Mutations at the interface of a minibinder with TsaE

The binder covered an exposed strand near the N terminus of its target, along with the loop and helix that follow it. The target was the tRNA threonylcarbamoyladenosine biosynthesis protein TsaE from Bacteroidota, and the binder was a 68-residue miniprotein. All structures and binding outcomes were computed, not measured.

Target sequence: MQLIDKYYDVSLEDLPILAKNLEELFTKRNIICLQGEIGAGKTTLAKQIVKNMLGSDHAISPTFSILNIYNNDNISIYHIDLYRLNDIKEFFDLGLYEYLSDNYVLIEWPELILNYLKDFDFYLVKINIINETKRLIEIWG

Starting binder: MLEELSNRFRDAVYEAAKKFFKENGYIIIPGASSIGFENGKPSFDKEVFSFRVTIAIRKKTKEELEKQ

Here is the predicted structure of the unmutated complex.
């Protein structure tokens, strides 16, 4: 994977604009992984991407449910949060691998499965905390 | 080694752009500005660094000008 793009000095108020640019990544690959520490902005960014793609505010954090599915008449978005999973076996037992091929997929906390994604077309979005208000966003592809 | 150098270079380009526009009464819009590779695929074979630089700007507000 190579570092293909960087967004600097991103604050919370910049996330709607950033999400619009990141949404365009789905025109090239069906999977976007969001990596970052607790509080980095992964869920907020995921919600903005879903809102832009579906035209309404449907997204709810899937930290506890592990998977949320959002639909309109044309597309489906699978929003997965792997924070609570400790074992790759759980990922397969929950059937989550089956959703990776034919759908738009947003994955928060992708570290557990990154080695299993090499047969898929995905981007890795790293959200790096610089200070309380500023993030450095890296796009890896 | 060349990958790390290219990354440091894009950071330097961004900082120069930020300084330039700030000195001329503008602010860079962070979520709309990025430094990346054209077509998303760099080449390091010939020690050539080619980057796409996208800088979106706005004018400083009156309040922002008064804090200088």
């Amino acid at each position: 994977m190579q570092l293909i793009d960087k967004y600097y000095d991103v604050s919370l108020e910049d996330l709607p604009i950033l999400a619009k640019n990141l949404e365009e990544l789905f025109t090239k690959r069906n999977i976007i992984c969001l990596q970052g520490e607790i509080g980095a902005g992964k869920t907020t960014l995921a919600k903005q991407i879903v809102k832009n793609m579906l035209g309404s505010d449907h997204a709810i954090s899937p930290t506890f449910s592990i998977l949320n599915i959002y639909n309109n008449d044309n597309i489906s978005i699978y929003h997965i949060d792997l924070y609570r999973l400790n074992d790759i076996k759980e990922f397969f037992d929950l059937g989550l691998y089956e959703y990776l091929s034919d759908n738009y997929v947003l994955i928060e906390w992708p570290e557990l499965i990154l080695n299993y994604l090499k047969d898929f077309d995905f981007y890795l979005v790293k959200i790096n905390i610089i200070n309380e208000t500023k993030r450095l966003i890296e796009i890896w592809g | 080694m060349l990958e790390e150098l290219s990354n440091r270079f894009r950071d330097a380009v961004y900082e120069a752009a930020k300084k330039f526009f700030k000195e001329n009464g503008y602010i860079i819009i962070p979520g709309a500005s990025s430094i990346g590779f054209e077509n998303g695929k760099p080449s390091f074979d010939k020690e050539v660094f080619s980057f796409r630089v996208t800088i979106a700007i706005r004018k400083k507000t009156k309040e922002e000008l008064e804090k200088q």

In the starting model, binder I35 and F37, on the second strand, paired their backbones with target K6 and I4. The binder's first helix lay along the same stretch, where its D11 and K18 formed salt bridges with target K6 and D9. Each variant was made from the running best, initially this design.

The first variant was P30M+S33A+F37S+R52K. In the binder's loop, P30 had rested on target D9, V10 and D14, and S33 had grazed the target strand. F37 had paired with that strand, and R52 had formed a salt bridge with target D5. The predicted outcome for engagement of the target was a large loss. No reliable pose emerged, and no single mutation could be blamed.

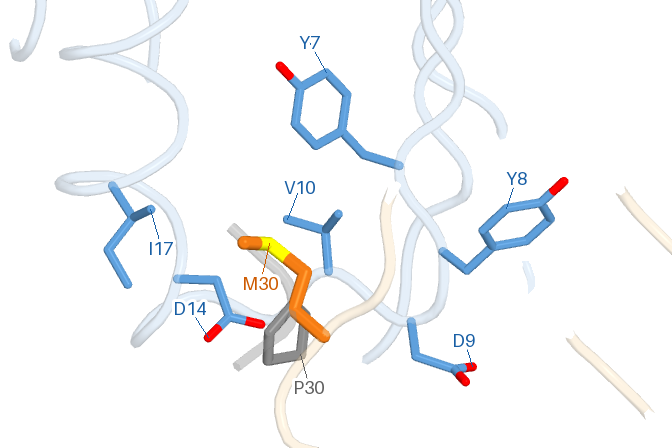
P30M near target D9, V10 and D14, with the old side chain gray, the new one orange and target residues blue. Dashes in these pictures mark polar contacts in a single prediction; the text follows the consensus of the predictions, so the two can differ.

N7S+R10M+G40M changed helix residue R10, which had lain against target L3 and K6 and hydrogen-bonded to the L3 backbone. N7 had brushed the same residues, and G40 target I4. This variant was predicted to bind more favorably than the running best, and it was carried forward. S7 hydrogen-bonded to target K6, while M10 packed against target L3, D5 and K6 and made a backbone hydrogen bond to target Y8. M40 found no lasting contact. Removing a positive charge beside the target lysine may have helped, although no mutation was tested alone.

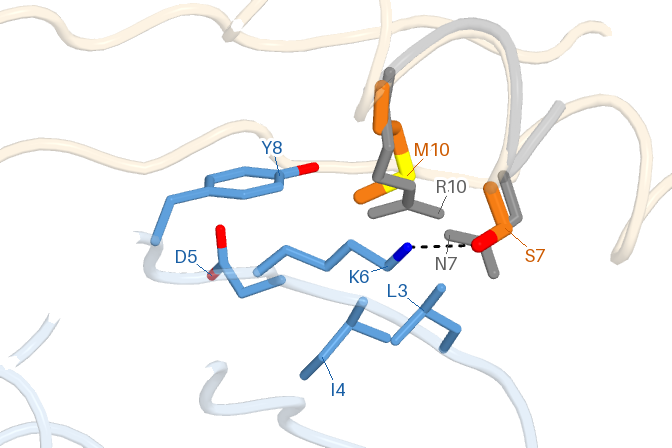
R10M and N7S beside target L3, D5, K6 and Y8.

S7G+D11N+S34P altered three polar contacts: S7 with target K6, D11 with target K6 and Y8, and S34 with target D5. It left the modelled hold on the target far looser than that of the running best, with no credible pose. Asparagine lacks the charge for a salt bridge, glycine tends to destabilize helices and proline disrupts strands, so any of the three may have contributed.

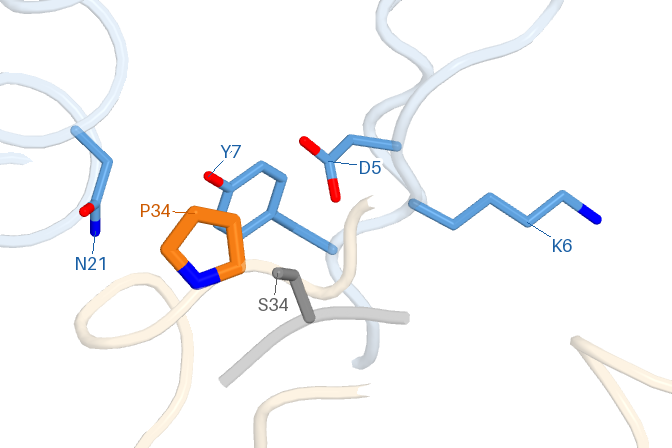
S34P overlaid on the earlier pose, near target D5 and Y7.

D11I+Y14W+I35Y+F37M replaced three binder residues gathered around target Y8, plus F37, which had touched target Q2 and I4. In silico, predicted affinity declined sharply relative to the running best. The binder could not be placed with confidence. Losing the charge opposite target K6 and crowding target Y8 with larger rings were both plausible causes.

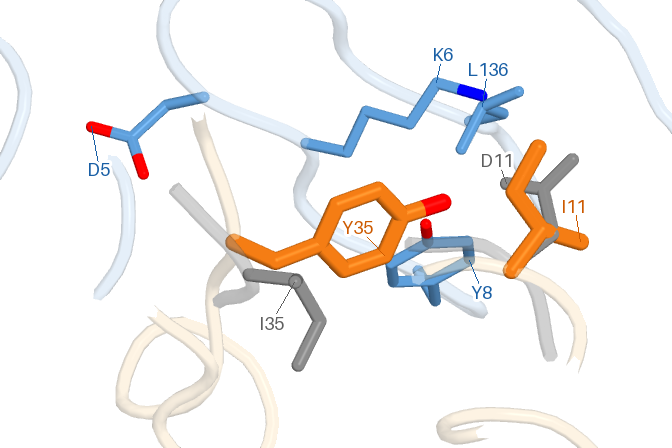
I35Y and D11I overlaid on the earlier pose, near target K6 and Y8.

In S7E+Y14N+S34Y+I35Q, the first three residues replaced had hydrogen-bonded to target K6, D9 and D5, respectively, and Y14 and I35 had lain against target Y8. This binder was predicted to be much looser than the running best. Its pose was unresolved, but two polar amides would probably cover the target tyrosine less well than an aromatic ring and a branched hydrocarbon.

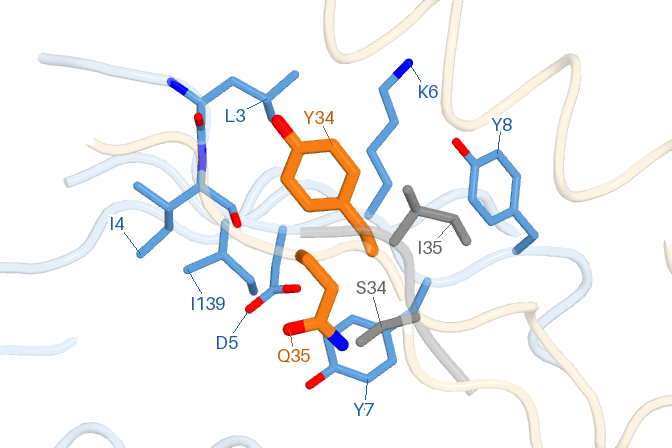
S34Y and I35Q overlaid on the earlier pose, near target D5, Y7 and Y8.

M10A shortened the methionine that had stretched across target L3, D5 and K6. With this mutation alone, binding was expected to be far poorer, and no dependable pose remained. Alanine presumably could not reach the target leucine or the aliphatic part of the lysine, suggesting that this packing mattered.

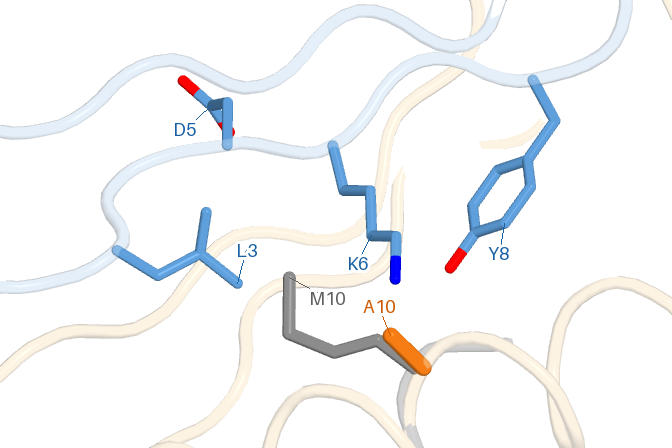
M10A beside target L3, D5, K6 and Y8.

M10W+A32H+S34E enlarged that methionine, changed A32, which had skimmed target I17 and N21, and replaced the serine bonded to target D5. The computed result for target engagement was a heavy loss, without a trustworthy pose. Tryptophan may have been too bulky, and glutamate would have brought a negative charge near the target aspartate.

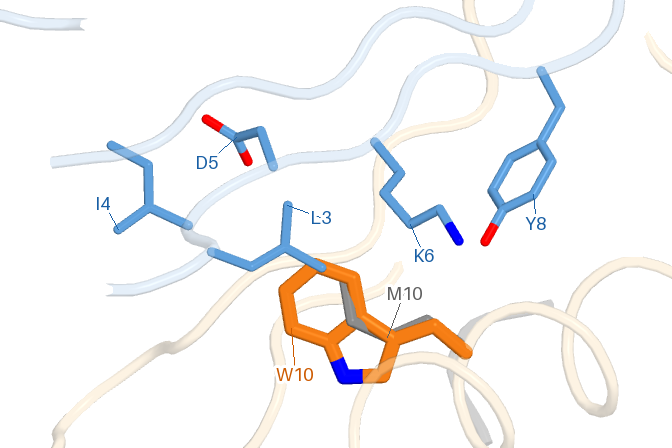
M10W beside target L3, D5 and K6.

S33E placed an acid in the binder's loop, where serine had only grazed target K6 and Y7. The simulated variant was predicted to bind far less favorably than the running best and had no well-defined pose. The faint contacts of the serine did not explain so large an effect.

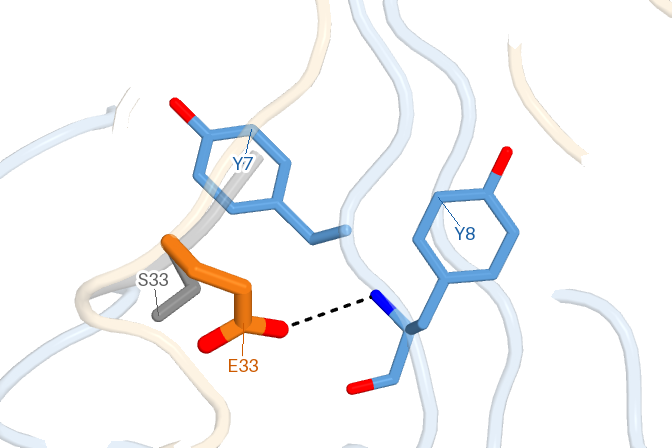
S33E near target Y7 and Y8.

E3L+M10I+S34G+I35W changed E3, which had lightly touched target M1, Q2 and W140, and three residues packed along the target strand and Y8. It left the predicted grip much weaker than that of the running best. No convincing pose was found. Isoleucine's shorter reach, glycine's flexibility or tryptophan's bulk could each have disturbed the packing.

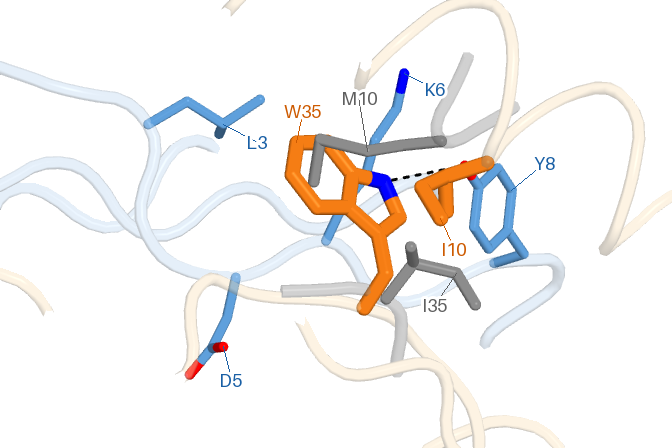
I35W and M10I beside target L3, K6 and Y8.

E3A+D11H+I35V+G36Y replaced D11 and I35, both in contact with target K6 and Y8, along with the peripheral E3 and G36, which had brushed target I4 and D5. Computed affinity fell far below that of the running best, and placement was uncertain. Removal of the aspartate's charge was one possible cause, and a large ring in place of glycine another.

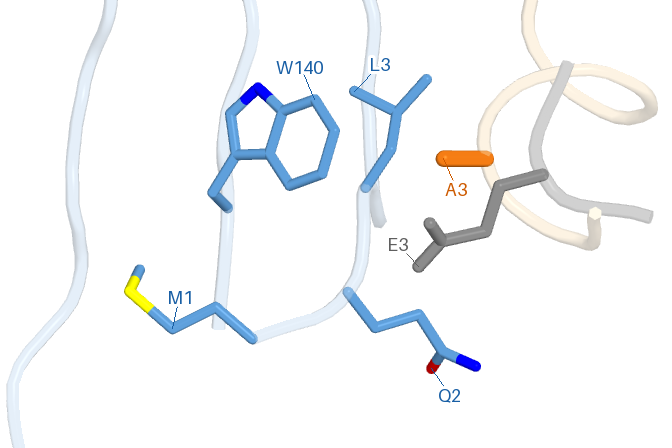
E3A overlaid on the earlier pose, near target M1, Q2 and W140.

E3Q neutralized the glutamate at the fringe of the site, near target M1, Q2 and W140. The binder was predicted to be on par with the running best, and the mutation was not kept. Q3 made only glancing contact with target Q2, L3 and W140, so the charge here seemed to matter little.

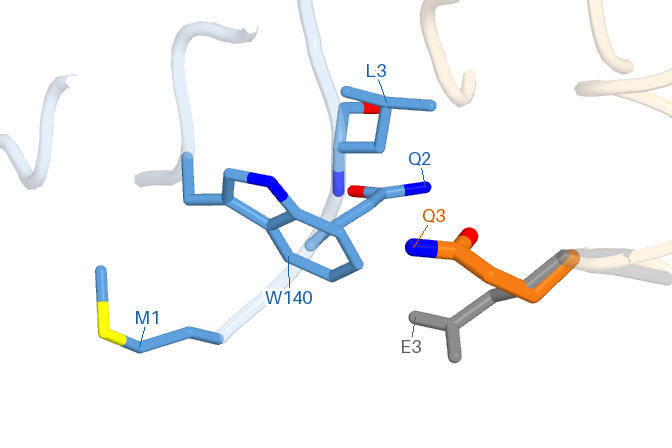
E3Q near target M1, Q2, L3 and W140.

Y14H+G31A+G36A+F37Y changed the tyrosine on target Y8 and D9, the loop glycine bonded to target N21, and two strand residues facing target I4. Modelled binding was much poorer. H14 retained the tyrosine's contacts and A31 gained packing against target D14, I17 and L18, but Y37 no longer rested on target Q2, and binder R52 lost its salt bridge to target D5. Those losses, or the smaller ring at position 14, may have outweighed the gain.

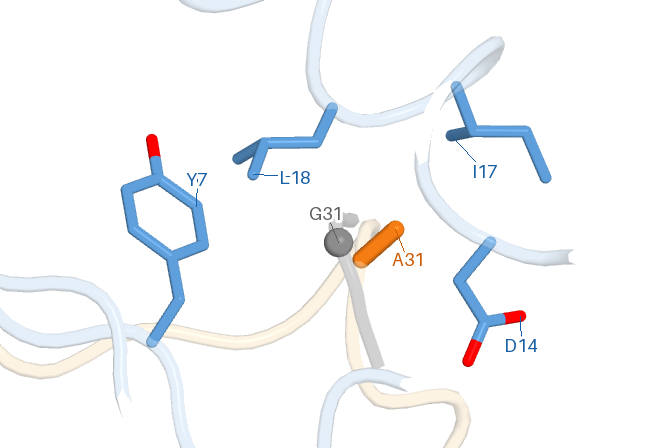
G31A beside target D14, I17 and L18.

D11T replaced the aspartate that had formed a salt bridge with target K6 and hydrogen bonds with target Y8. The predicted effect on engagement was a large loss. T11 still bonded to target Y8, but the salt bridge was gone, as were the hydrogen bonds from binder M10 and S34. Binder E15 also came close to the like-charged target D9. This isolated change suggested that the charge pair helped hold the wider interface in position.

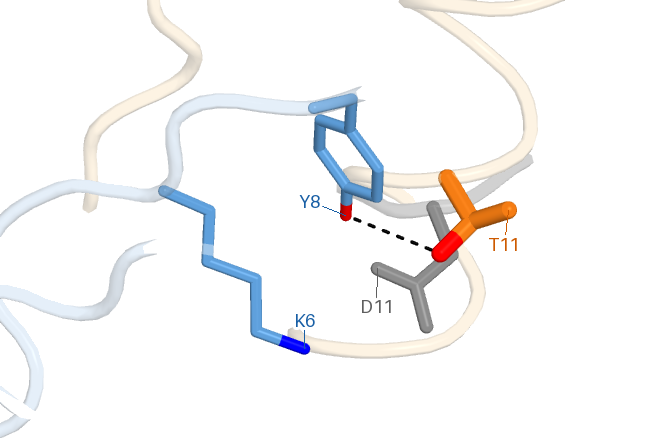
D11T beside target K6 and Y8.

P30I exchanged the loop proline lying against target D9, V10 and D14 for another nonpolar residue. In simulations, the variant was predicted to bind far less favorably than the running best, with no reliable pose. As with the variant containing P30M, the loop may have needed the backbone constraint of proline more than a larger hydrophobic group.

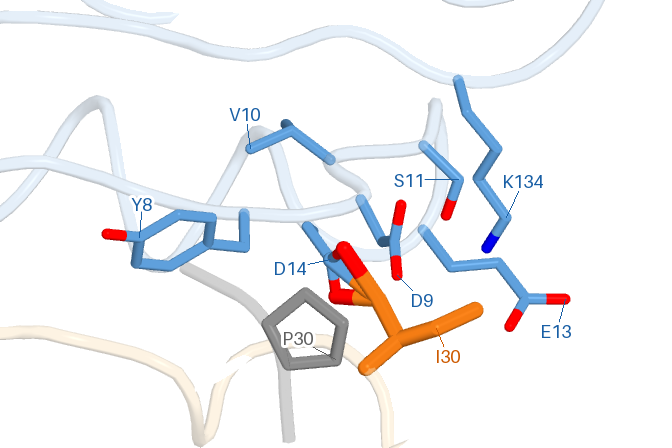
P30I near target D9, V10 and D14.

G31P changed the neighboring glycine, whose contact had been a backbone hydrogen bond to target N21. It left the predicted hold tighter than that of the running best and was carried forward. P31 kept that bond and packed against D14 and I17 of the target helix, although binder P30 lost its packing with target D14. Proline probably added contact surface while stiffening the loop.

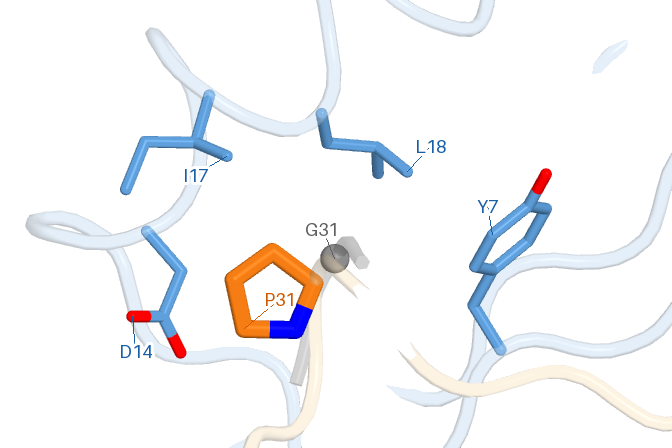
G31P beside target D14, I17 and L18.

In E3N+A32Y+S34H+F37V, the old E3 had only skimmed the target and A32 had made no stable contact, while S34 had leaned on target Y7 and F37 had engaged target Q2 and I4. Computed affinity improved over the running best, and all four mutations were kept. N3 hydrogen-bonded to the backbone of target M1 and L3 and packed against target W140. Y32 reached target I17, H34 bonded to target D5 while lying against it and Y7, and V37 added packing to its pairing with target I4. P31 lost its bond to target N21. The gain probably reflected added contacts along the site, although no mutation was isolated.

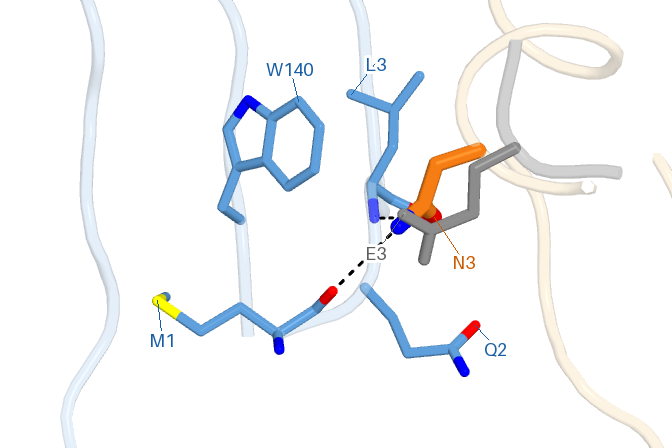
E3N near target M1, L3 and W140.

S7Y+D11W+H34L put large, mostly nonpolar groups where S7 and D11 had engaged target K6 and H34 had bonded to target D5. The binder was expected to be far looser than the running best, and it took no definite pose. The two target charges were probably left without these polar partners, and the rings may have crowded the helix.

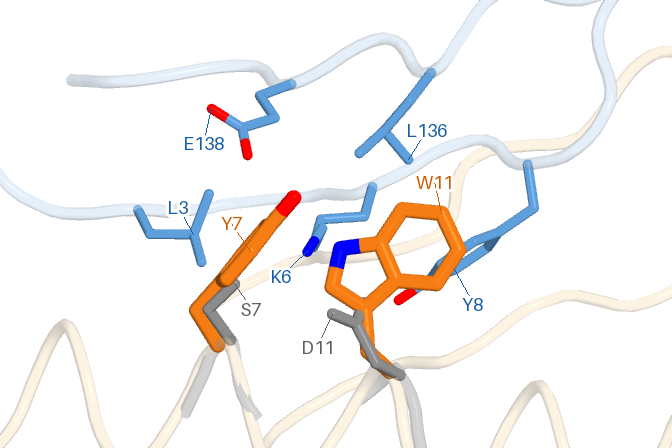
S7Y and D11W overlaid on the earlier pose, near target L3, K6 and Y8.

N3E+S7K+D11E+H34S reverted the residues bonded to the target's N terminus and D5, and lengthened both polar side chains facing target K6. With these mutations, predicted binding was much poorer and the pose was indeterminate. Because earlier designs had tolerated E3 and S34, the likelier causes were repulsion between binder K7 and target K6, or a glutamate too long for the salt bridge.

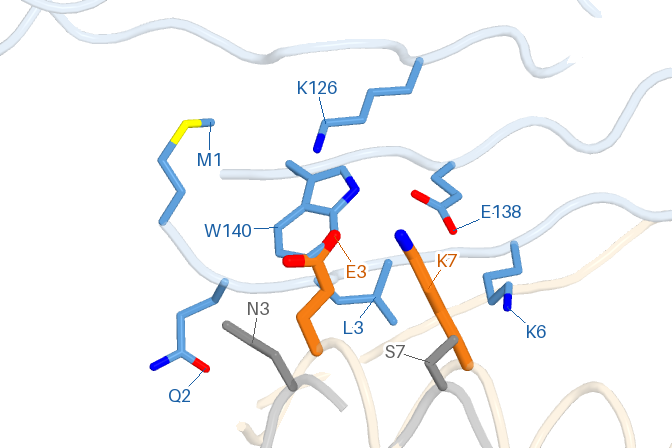
N3E and S7K overlaid on the earlier pose, near target M1, L3, K6 and W140.

Y14P+K18E+F49H changed the tyrosine covering target Y8 and D9, the lysine paired with target D9, and a third-strand residue that had grazed target Q2. The computed outcome for engagement was a large loss, with no secure placement. Proline probably distorted the helix, and the reversed charge would be expected to repel target D9.

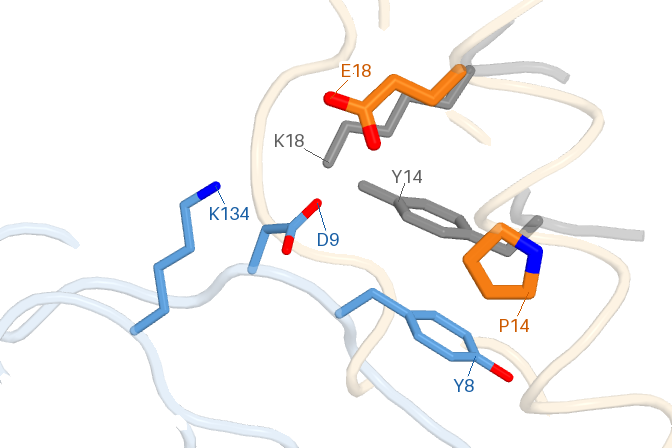
Y14P and K18E overlaid on the earlier pose, near target Y8 and D9.

The best design overall carried E3N+N7S+R10M+G31P+A32Y+S34H+F37V+G40M. It was predicted to bind far better than the starting design, and its interface was modelled with confidence.

Final binder: MLNELSSRFMDAVYEAAKKFFKENGYIIIPPYSHIGVENMKPSFDKEVFSFRVTIAIRKKTKEELEKQ

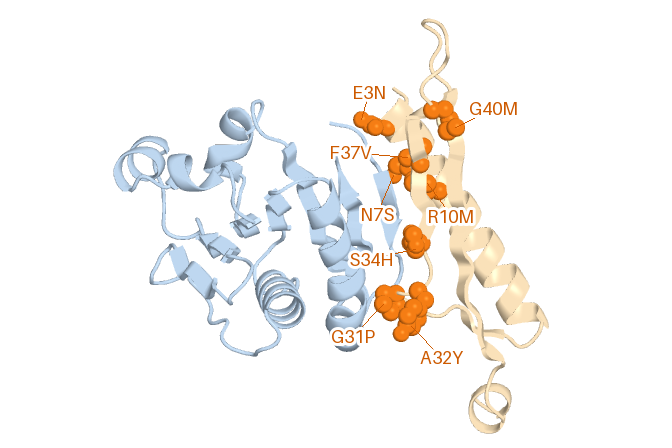
The final complex, with the target pale blue, the binder pale orange and side chains that differ from the start as orange spheres.

The predictions favored a binder that paired its backbone with target I4 and K6 through positions 37 and 35, and surrounded target K6, Y8 and D9 with complementary side chains. Single mutations gave the firmest evidence, supporting aspartate at binder position 11, the long nonpolar methionine at 10, and prolines at 30 and 31. Support for the other binder residues came from contacts and combined mutations. These were the small hydrogen-bonding N3 and S7, aromatic Y14 and aliphatic I35 against target Y8, and positive K18 opposite target D9, together with Y32, H34 and V37 against target I17, D5 and I4, respectively.

The predictions disfavored removing the charge at binder position 11, truncating 10, replacing the proline at 30 and placing glutamate at 33. Less directly, they argued against bulky rings at 10, 11 and 35, proline within the helix or pairing strand, and like charges facing target D5, K6 or D9.